# Fitting an antibody Fv to the strands and C-terminal tail of ThiS

The surface covered by this binder ran from a patch of β-strand, bearing an alanine and a phenylalanine, across neighbouring loops and short helices and out along a C-terminal tail ending in two glycines. It belongs to ThiS, a thiamine biosynthesis protein from Gammaproteobacteria.

Target sequence: MKLWFNGEVIEMVDAVSLEQLITYYQLVPHTIAVALNQQIIPRSVWSQQPLNDGDHIDVFQAIAGG

Starting Fv sequence: VH: QVQLVQSGAEVKKPGSSVKVSCKASGGSISDYVISWVRQAPGQGLEWMGWIVPRSGRTNYAQKFQGRVIITADESSNTAYMELNSLKSEDTAVYYCAKIGFLTDPEDPGSLTPVLDIWGQGTMVTVSS VL: DIVLTQTPLSLPVSLGDQASISCRSSQSLVDEDGDNYLHWYLQKPGQSPKLLIYKASKRFSGVPDRFSGSGSGTDFTLKISRVEAEDLGVYFCSQSGYRLQATFGAGTKLELK

Computed backbone of the complex, before any changes:
């Protein structure tokens, strides 16, 4: 399937979860926020969040609040 | 150290359009979500929409759908908000702001989106 | 649509007073994890808004401890234990969630008597 990852097209196998994509790119989970399409996906949901053809995934750096 | 610097004040006639710029410095605009918020004189804050500059994806408040166009130019590190068919009630200060995703060490699974860095604002006056 | 109602709209004080500002949401702002996505901003005269409190009660970096937030669900309060001149301005409560859409209260102007 084709996905948009940080504005670029990538190819992934079918039946990939958001957590699997994050692990594949070796991203550090507690340092990032991840948007799927127009919504931030909570980290607790990543393993249960399937990816579909044409999905847009954007990764942003997190900031310490206080 | 990211800063957002906006274009200068504008005076417009009813029925015309305005395009406000928001240039990032100390960081790449492609790394952020940019929100636009306006404030009429003596009144509160009103969210207009946001853009993800890296992908060009936008989301607009229903009130502004069809009149607002938010864009970004990665090469100039600048976001833009265009408001069409101006009316006198569109007289306001227009702010750009970036969304910060705040973490809390006590709850590392939780992220809080807030407007953490704001531009200085751009006064747009609509009068005949 | 979520509506945030602030009271009072104007709060005259003397320096050194304790101040209390309320924000009521038309819908619950608590998520499944018990976090309240209600934030407080201060707009000083002639300036852009600045974040004070996030998730109802957490002070943002650099915010003095005389500012405290409380509340859950639909009812939230911002307190200033001892008002200083630099605290004057308009306080906004705000909600934002996973769709990154913001809603603001009408504001409470903290001003000298």
């Amino acid at each position: 399937m084709k996905l948009w990852f940080n504005g670029e097209v990538i190819e992934m196998v079918d039946a990939v979860s958001l957590e699997q994509l994050i692990t594949y790119y070796q991203l550090v989970p507690h340092t990032i926020a991840v948007a799927l399409n127009q919504q931030i996906i909570p980290r607790s949901v990543w393993s249960q969040q399937p990816l579909n053809d044409g999905d847009h995934i954007d990764v942003f750096q997190a900031i310490a609040g206080g | 150290q990211v800063q957002l610097v906006q274009s200068g004040a504008e005076v417009k006639k009813p029925g015309s359009s305005v395009k406000v710029s928001c240039k990032a410095s100390g960081g790449s605009i492609s790394d952020y979500v940019i929100s636009w918020v306006r404030q009429a004189p003596g009144q509160g804050l009103e969210w207009m929409g946001w853009i993800v500059p890296r992908s060009g994806r936008t989301n607009y408040a229903q009130k502004f759908q069809g009149r607002v166009i938010i864009t970004a130019d990665e090469s100039s590190n600048t976001a833009y908000m265009e408001l069409n068919s101006l009316k006198s009630e569109d007289t306001a200060v227009y702010y750009c702001a970036k969304i910060g995703f705040l973490t809390d060490p006590e709850d590392p699974g939780s992220l809080t989106p807030v407007l953490d860095i704001w531009g200085q604002g751009t006064m747009v006056t609509v009068s005949s | 649509d979520i509506v945030l109602t602030q009271t009072p709209l104007s709060l005259p004080v003397s320096l050194g007073d304790q101040a209390s500002i309320s924000c009521r949401s038309s819908q619950s702002l608590v998520d499944e994890d018990g976090d309240n996505y209600l934030h407080w901003y201060l707009q000083k005269p002639g300036q852009s808004p600045k974040l004070l409190i996030y998730k109802a009660s957490k002070r943002f970096s650099g915010v003095p401890d005389r500012f405290s937030g409380s509340g859950s669900g639909t009812d939230f309060t911002l307190k200033i234990s001892r008002v200083e001149a630099e605290d004057l301005g308009v306080y906004f409560c705000s909600q934002s969630g996973y769709r990154l859409q913001a809603t603001f209260g009408a504001g409470t102007k903290l001003e000298l008597k």

All structures and outcomes described here were computed, and none was measured by experiment. Numbering is sequential along each chain and follows no antibody scheme. Binder residues carry the label VH or VL, and the others belong to ThiS.

At the start, CDR-H3 lay along the tail, making main-chain hydrogen bonds to Ile63 and Gly65. CDR-H1 and CDR-H2 met Phe60, CDR-L2 lay against Gly65, and CDR-L3 covered the loop around Ile40. Each replacement was made in the working design, meaning the best so far, and judged against it.

## Design 1: VH G100R

The VH G100R change was predicted to hurt binding severely. The glycine, in CDR-H3, had only grazed Ile63. Arginine lay against that residue and VH Phe101 gained contact with Ala62, but VH Leu102 lost its hold on Ile63. A long, charged side chain probably competed for a hydrophobic surface better served by the leucine. The starting Fv remained the working design.

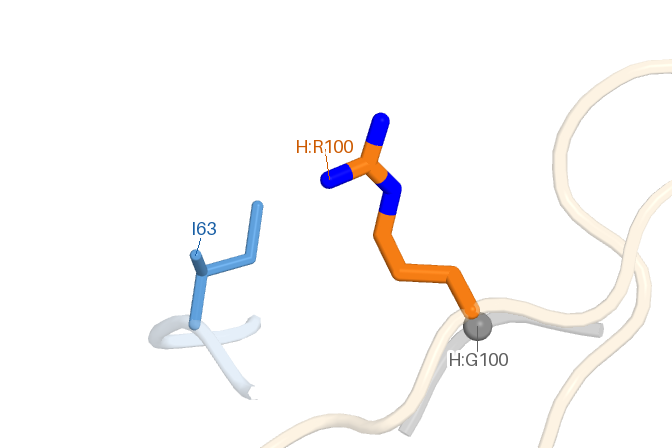
VH G100R beside ThiS Ile63, with the old side chain in gray, the new one in orange and the target in blue. The close-ups each come from a single predicted structure, whose polar contacts are dashed; the discussion ignores those that don't recur across predictions.

## Design 2: VH W50D

The VH W50D change seemed to do almost nothing to predicted binding. The CDR-H2 tryptophan had rested against Gln38, which the much shorter aspartate scarcely reached. A large ring against a polar amide apparently contributed little, but removing it brought no gain either, and the tryptophan stayed.

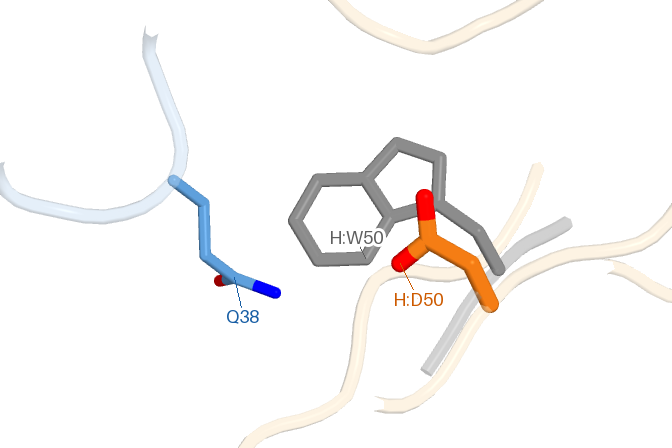
VH W50D beside ThiS Gln38.

## Design 3: VH F101L

For the VH F101L variant, the modelled interface was far worse. The CDR-H3 phenylalanine had touched Ala33, Ile40 and Phe60, spanning a hydrophobic patch while its main chain bonded to that of Ile63. With leucine, the Fv could not be placed reliably, so there were no new contacts to interpret. Hydrophobicity alone appeared insufficient here.

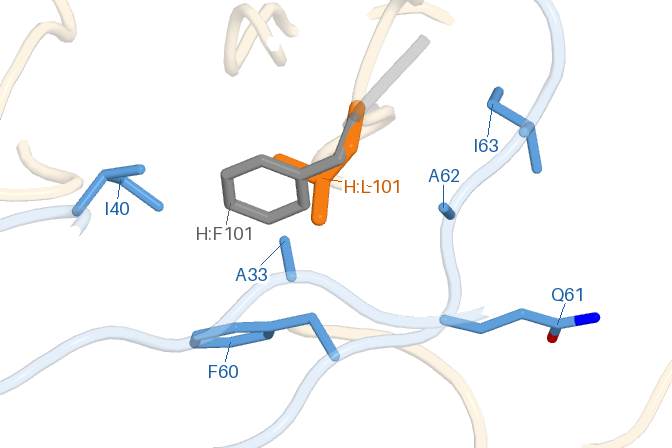
VH F101L among ThiS Ala33, Ile40, Phe60 and Ile63.

## Design 4: VH F101R

With VH F101R introduced, the predicted affinity for ThiS fell sharply. Again no trustworthy binding mode emerged. Arginine has ample reach, but in the original arrangement it would have brought a charge against Ala33, Ile40 and Phe60, whose side chains offer little to repay the cost of stripping away its water.

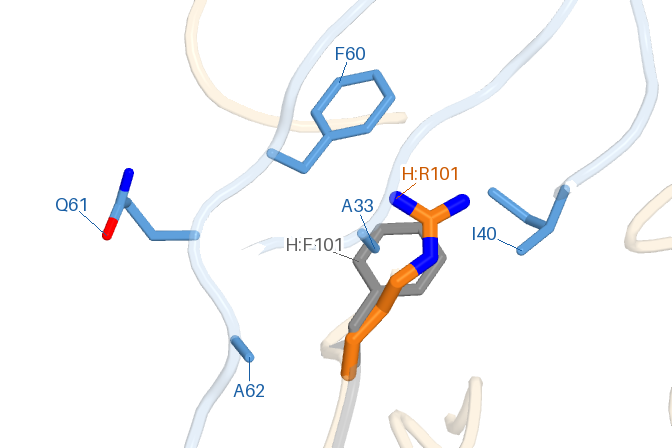
VH F101R, superimposed on the earlier design's pose, with ThiS Ala33, Ile40 and Phe60.

## Design 5: VH F101I

The VH F101I variant showed poorer predicted binding, though the loss was smaller than with leucine or arginine. Isoleucine kept Ala33, Phe60 and the main-chain bond to Ile63, but no longer reached Ile40. Nearby, the VH Thr103 side chain lost its hydrogen bond to the Ile63 backbone. Together, these replacements suggested that the patch needed the breadth of an aromatic ring, and phenylalanine was retained.

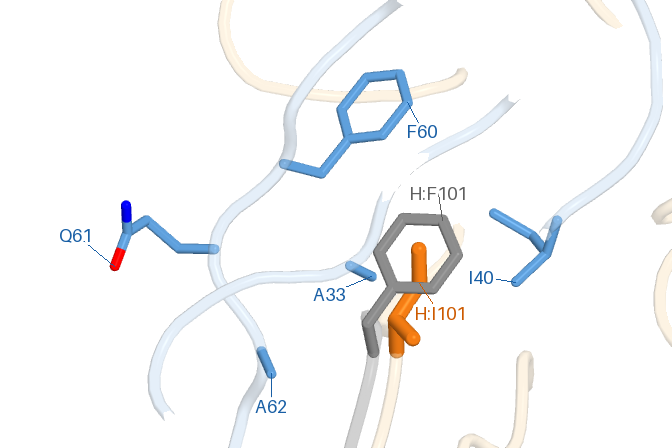
VH F101I among ThiS Ala33, Ile40 and Phe60.

## Design 6: VH T103W

The VH T103W change hurt computed binding. Tryptophan preserved this CDR-H3 position's main-chain bonds to Ile63 and Gly65 and added contact with His30 and Ala62, but gave up the bond from the threonine hydroxyl to the Ile63 backbone. The new contacts did not pay, perhaps because an indole was too bulky so close to the paired backbones. The threonine stayed.

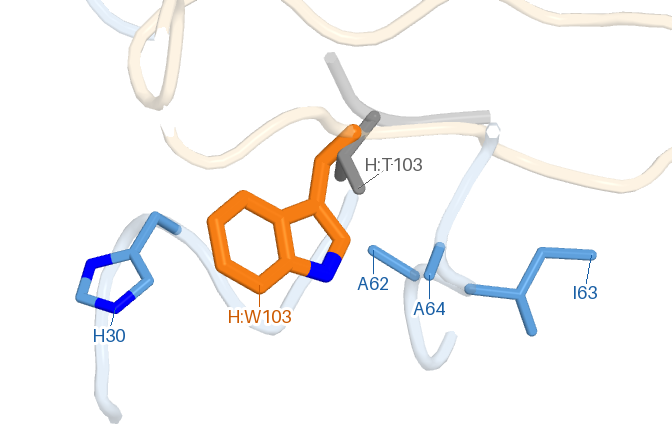
VH T103W with ThiS His30, Ala62, Ile63 and Ala64.

## Design 7: VH V33R

The VH V33R change seemed to hurt badly in the prediction. The CDR-H1 valine had sat against the ring of Phe60, whereas the arginine variant had no dependable placement on ThiS. Most likely a long, charged residue could not be accommodated where a compact nonpolar one had covered the ring. Valine was kept.

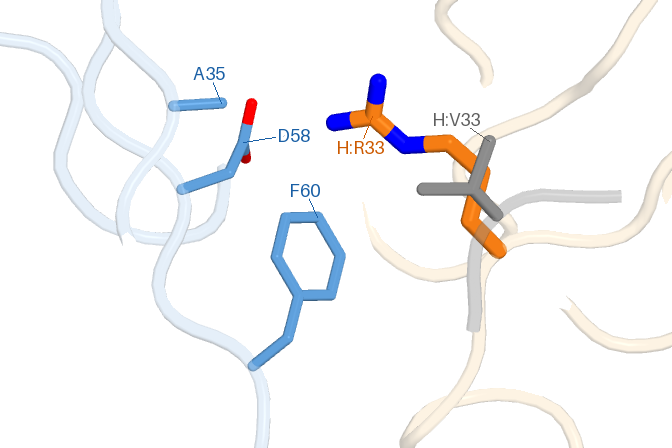
VH V33R with ThiS Ala35, Asp58 and Phe60.

## Design 8: VL S61T

For the VL S61T variant, the interface was predicted to bind much as before. The CDR-L2 serine had made a main-chain hydrogen bond with Gly65. Threonine kept it and also bonded to the Gly65 backbone through its hydroxyl. Such a bond may simply replace one to water, which would explain the lack of benefit. The replacement was not carried forward.

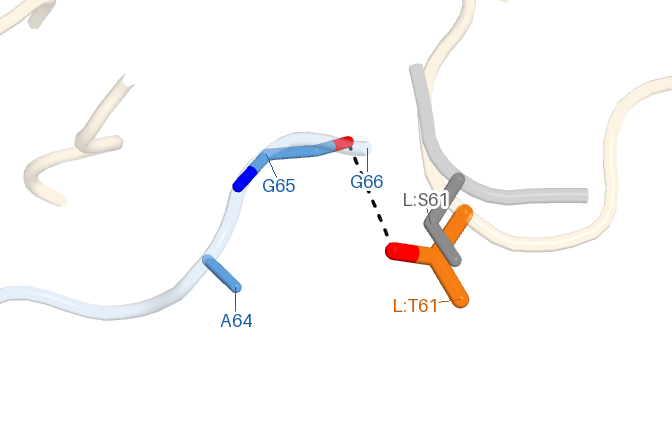
VL S61T beside ThiS Ala64, Gly65 and Gly66.

## Design 9: VL F60N

With VL F60N introduced, the computed affinity fell. This CDR-L2 phenylalanine had lain against Gly65, while asparagine merely brushed Gly66. Glycine leaves its backbone open to a flat ring, and the small polar amide probably could not provide the same support for the tail. The phenylalanine remained.

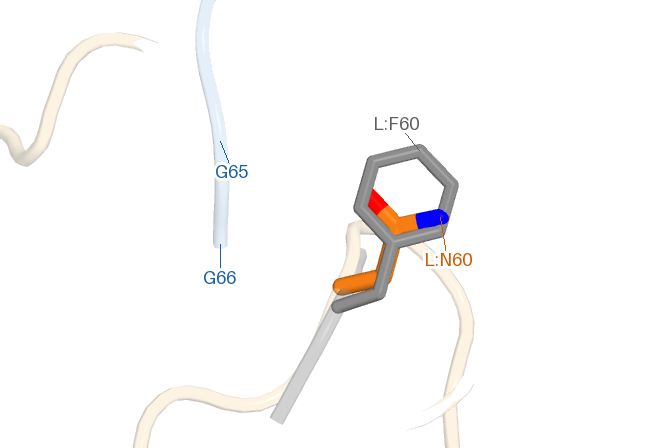
VL F60N beside ThiS Gly65 and Gly66.

## Design 10: VH L111V

The VH L111V variant showed better predicted binding and became the working design. Both leucine and valine contacted Ala33 from CDR-H3, so the contacts did not explain the gain. The shorter, β-branched side chain may have fitted more easily or steadied the loop. All subsequent designs carried VH Val111.

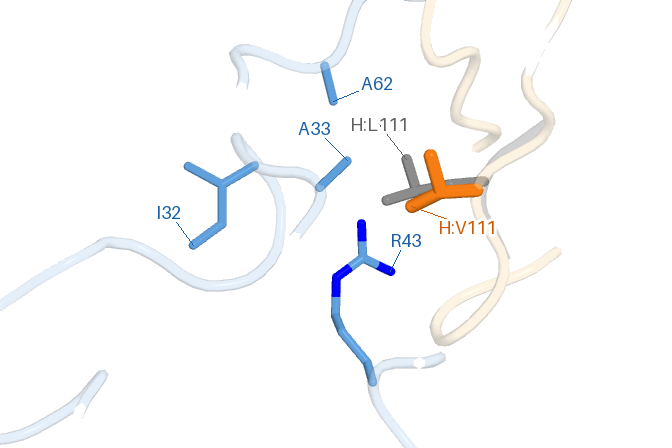
VH L111V with ThiS Ile32, Ala33, Arg43 and Ala62.

## Design 11: VH L102Y

The VH L102Y change was predicted to hurt binding greatly. The CDR-H3 leucine had touched both Ile63 and Gly65, and tyrosine kept only Ile63. Gly65 now met VH Pro105, but lost its contacts with VL Tyr54 and VL Phe60 and its main-chain bond with VL Ser61. The larger ring seemed to have steered the tail away from VL, and the replacement was dropped.

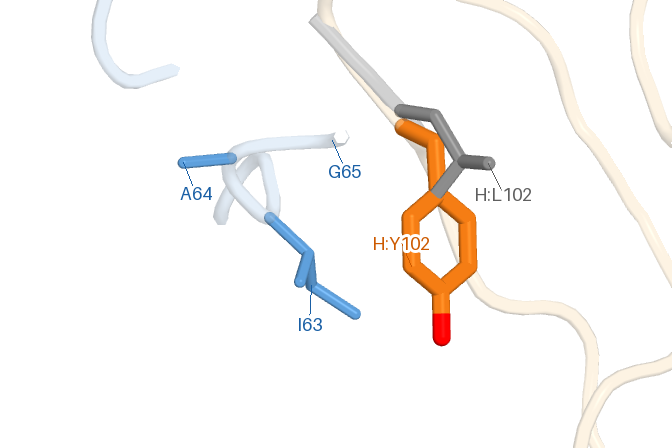
VH L102Y beside ThiS Ile63, Ala64 and Gly65.

## Design 12: VH V33I

The VH V33I change seemed to make little difference to modelled binding. Isoleucine met Phe60 as valine had, but VH Val52 lost its own contact with that ring. The extra methyl group may have taken over surface that its neighbour already covered. The position thus tolerated a slightly larger hydrophobic residue, although valine stayed in the working design.

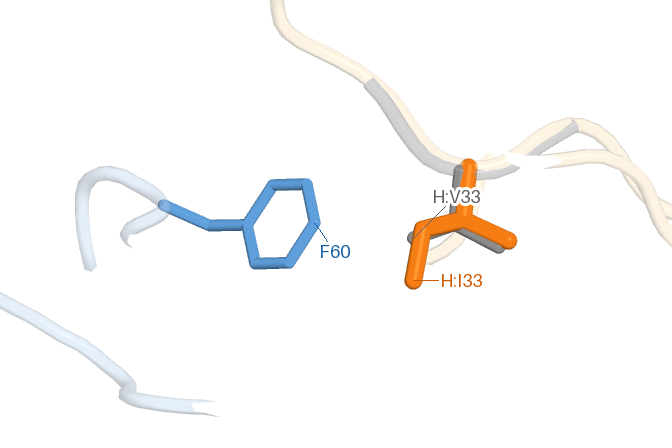
VH V33I beside ThiS Phe60.

## Design 13: VH W50N

For the VH W50N variant, the computed interface was about as good as before. Asparagine made no persistent contact with ThiS, and Gln38, formerly against the tryptophan, formed a hydrogen bond with VH Asn59. Meanwhile VH Arg54 lost its bonds to Asn6 and the Val59 backbone. These shifts may have offset one another or mattered little. As with aspartate, the indole appeared dispensable, but the working design was left unchanged.

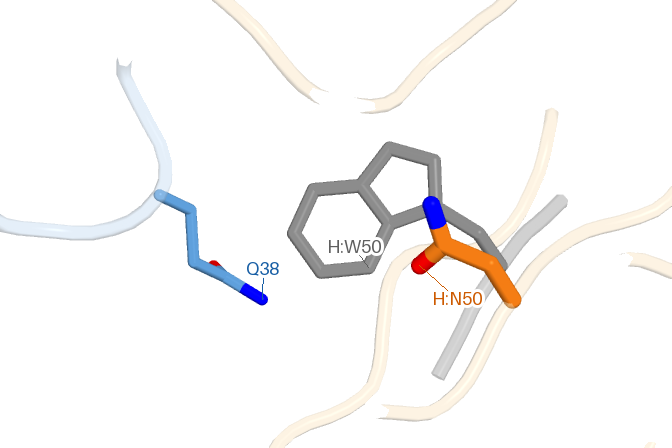
VH W50N beside ThiS Gln38.

## Design 14: VL Y98G

With VL Y98G introduced, the predicted affinity held steady. Removing this CDR-L3 ring cost the side-chain contacts with Ile40 and Pro42, yet the main-chain hydrogen bond with Ile40 survived. Whatever the position contributed therefore probably came through its backbone. With nothing gained, the tyrosine was kept.

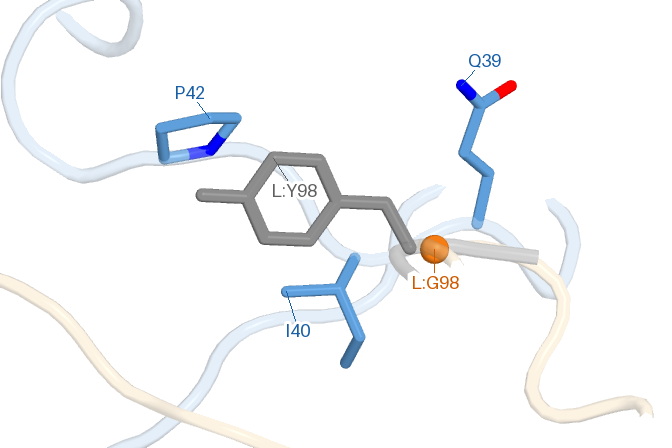
VL Y98G with ThiS Gln39, Ile40 and Pro42.

## Design 15: VH G109L

The VH G109L variant showed essentially unchanged binding in the model. The CDR-H3 glycine had skimmed Arg43 and Ser44, and leucine made only glancing contact with Arg43, while the backbone of VH Ser110 gained a hydrogen bond to that arginine. This polar helix apparently offered little for a hydrophobic side chain to cover. The replacement was not adopted.

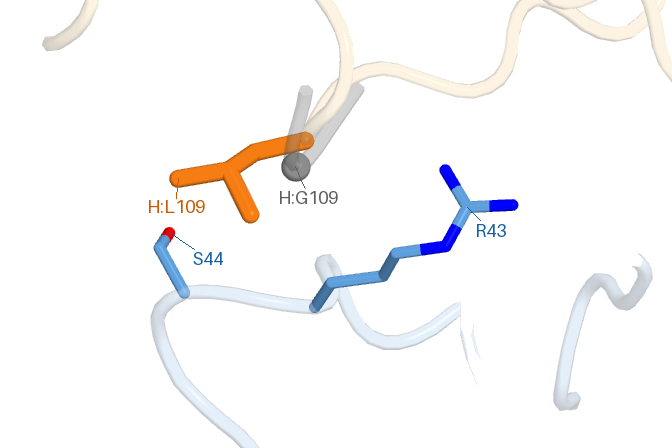
VH G109L beside ThiS Arg43 and Ser44.

## Design 16: VH L102T

The VH L102T change hurt predicted binding, though less than tyrosine had. Threonine still touched Ile63 and Gly65. In addition, VH Asp116 and VL Phe60 came against Ile63, and VL Asp33 bonded to Ser44, so the contacts alone did not account for the loss. A smaller, partly polar side chain may have covered the tail less well than leucine, which was retained.

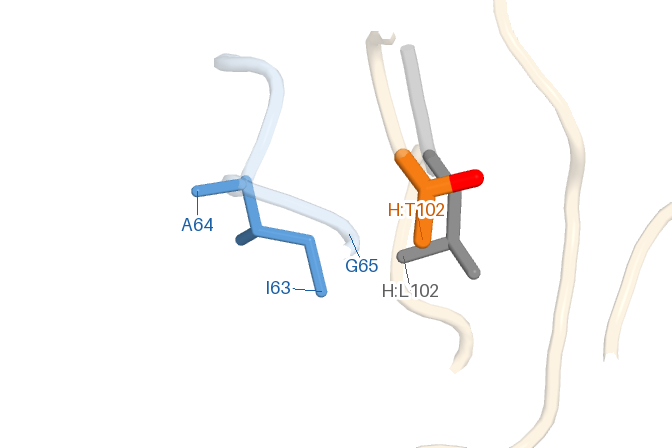
VH L102T beside ThiS Ile63, Ala64 and Gly65.

## Design 17: VH V52I

The VH V52I change seemed to help, with predicted binding better than that of the working design. The CDR-H2 valine had contacted Phe60 alone, and isoleucine kept that contact while extending to Asp58 on the same strand. The added methyl group probably filled spare room. Unlike the same replacement at VH position 33, it cost no neighbour a contact. VH Ile52 joined VH Val111 in the working design.

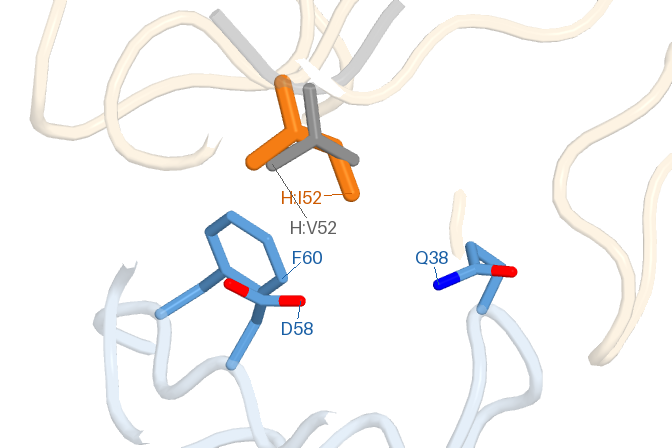
VH V52I with ThiS Gln38, Asp58 and Phe60.

## Design 18: VH T103I

For the VH T103I variant, the interface was expected to bind about equally well. Isoleucine kept the main-chain bonds to Ile63 and Gly65, lost the hydroxyl bond to Ile63 and gained contact with Ala62. Elsewhere, VL Arg99 settled against Gln39. The hydroxyl thus looked replaceable, suggesting that tryptophan had suffered from its bulk or its lack of β-branching. Threonine stayed.

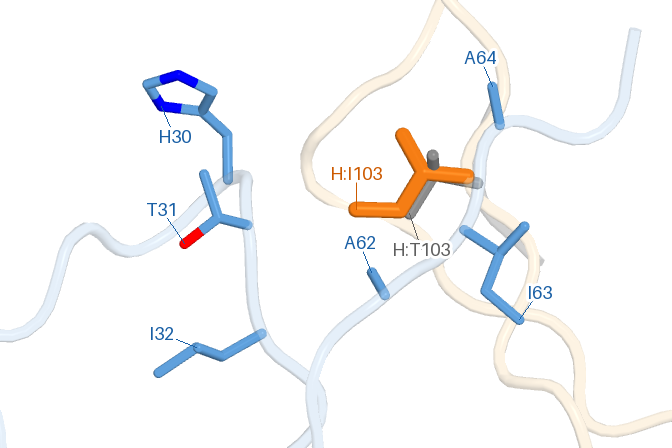
VH T103I with ThiS His30, Ala62, Ile63 and Ala64.

## The final design: VH L111V + VH V52I

The best design overall carried VH L111V + VH V52I. It was predicted to bind better than the starting Fv, and its interface was modelled with confidence.

Final Fv sequence: VH: QVQLVQSGAEVKKPGSSVKVSCKASGGSISDYVISWVRQAPGQGLEWMGWIIPRSGRTNYAQKFQGRVIITADESSNTAYMELNSLKSEDTAVYYCAKIGFLTDPEDPGSVTPVLDIWGQGTMVTVSS VL: DIVLTQTPLSLPVSLGDQASISCRSSQSLVDEDGDNYLHWYLQKPGQSPKLLIYKASKRFSGVPDRFSGSGSGTDFTLKISRVEAEDLGVYFCSQSGYRLQATFGAGTKLELK

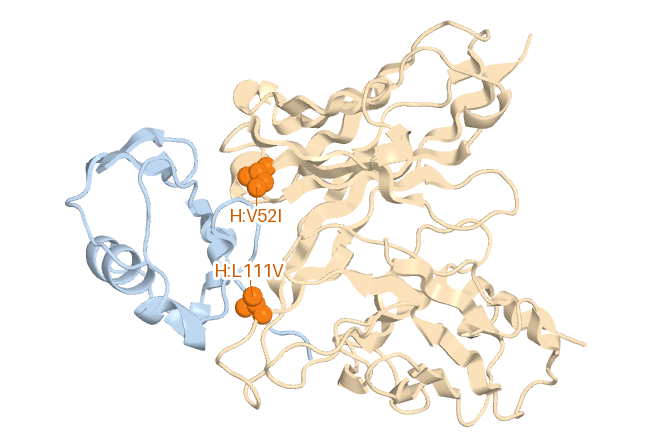
The whole final complex, with ThiS in pale blue, the Fv in pale orange and the side chains of VH L111V + VH V52I as orange spheres.

## What ThiS wanted from a binder

The predictions favored close, nonpolar coverage of Ala33, Ile40 and Phe60. VH Phe101 was central, and neither aliphatic residues nor arginine could stand in for it. Around it, compact β-branched side chains did best: valine or isoleucine at VH 33, isoleucine at VH 52 and valine at VH 111. Both gains came from adjusting a side chain at this patch by a single carbon.

Along the tail, the predictions favored main-chain pairing with Ile63 and Gly65, supported by leucine at VH 102, a modest residue such as threonine or isoleucine at VH 103, and phenylalanine at VL 60. By contrast, VH 50, VH 109, VL 61 and VL 98 accepted the replacements tried with little effect.

The predictions argued against arginine at VH 33, VH 100 or VH 101, against large rings at VH 102 or VH 103, and against smaller polar residues at VH 102 or VL 60. Extra contacts were by themselves a poor guide, since several designs gained them while predicted binding stayed level or fell.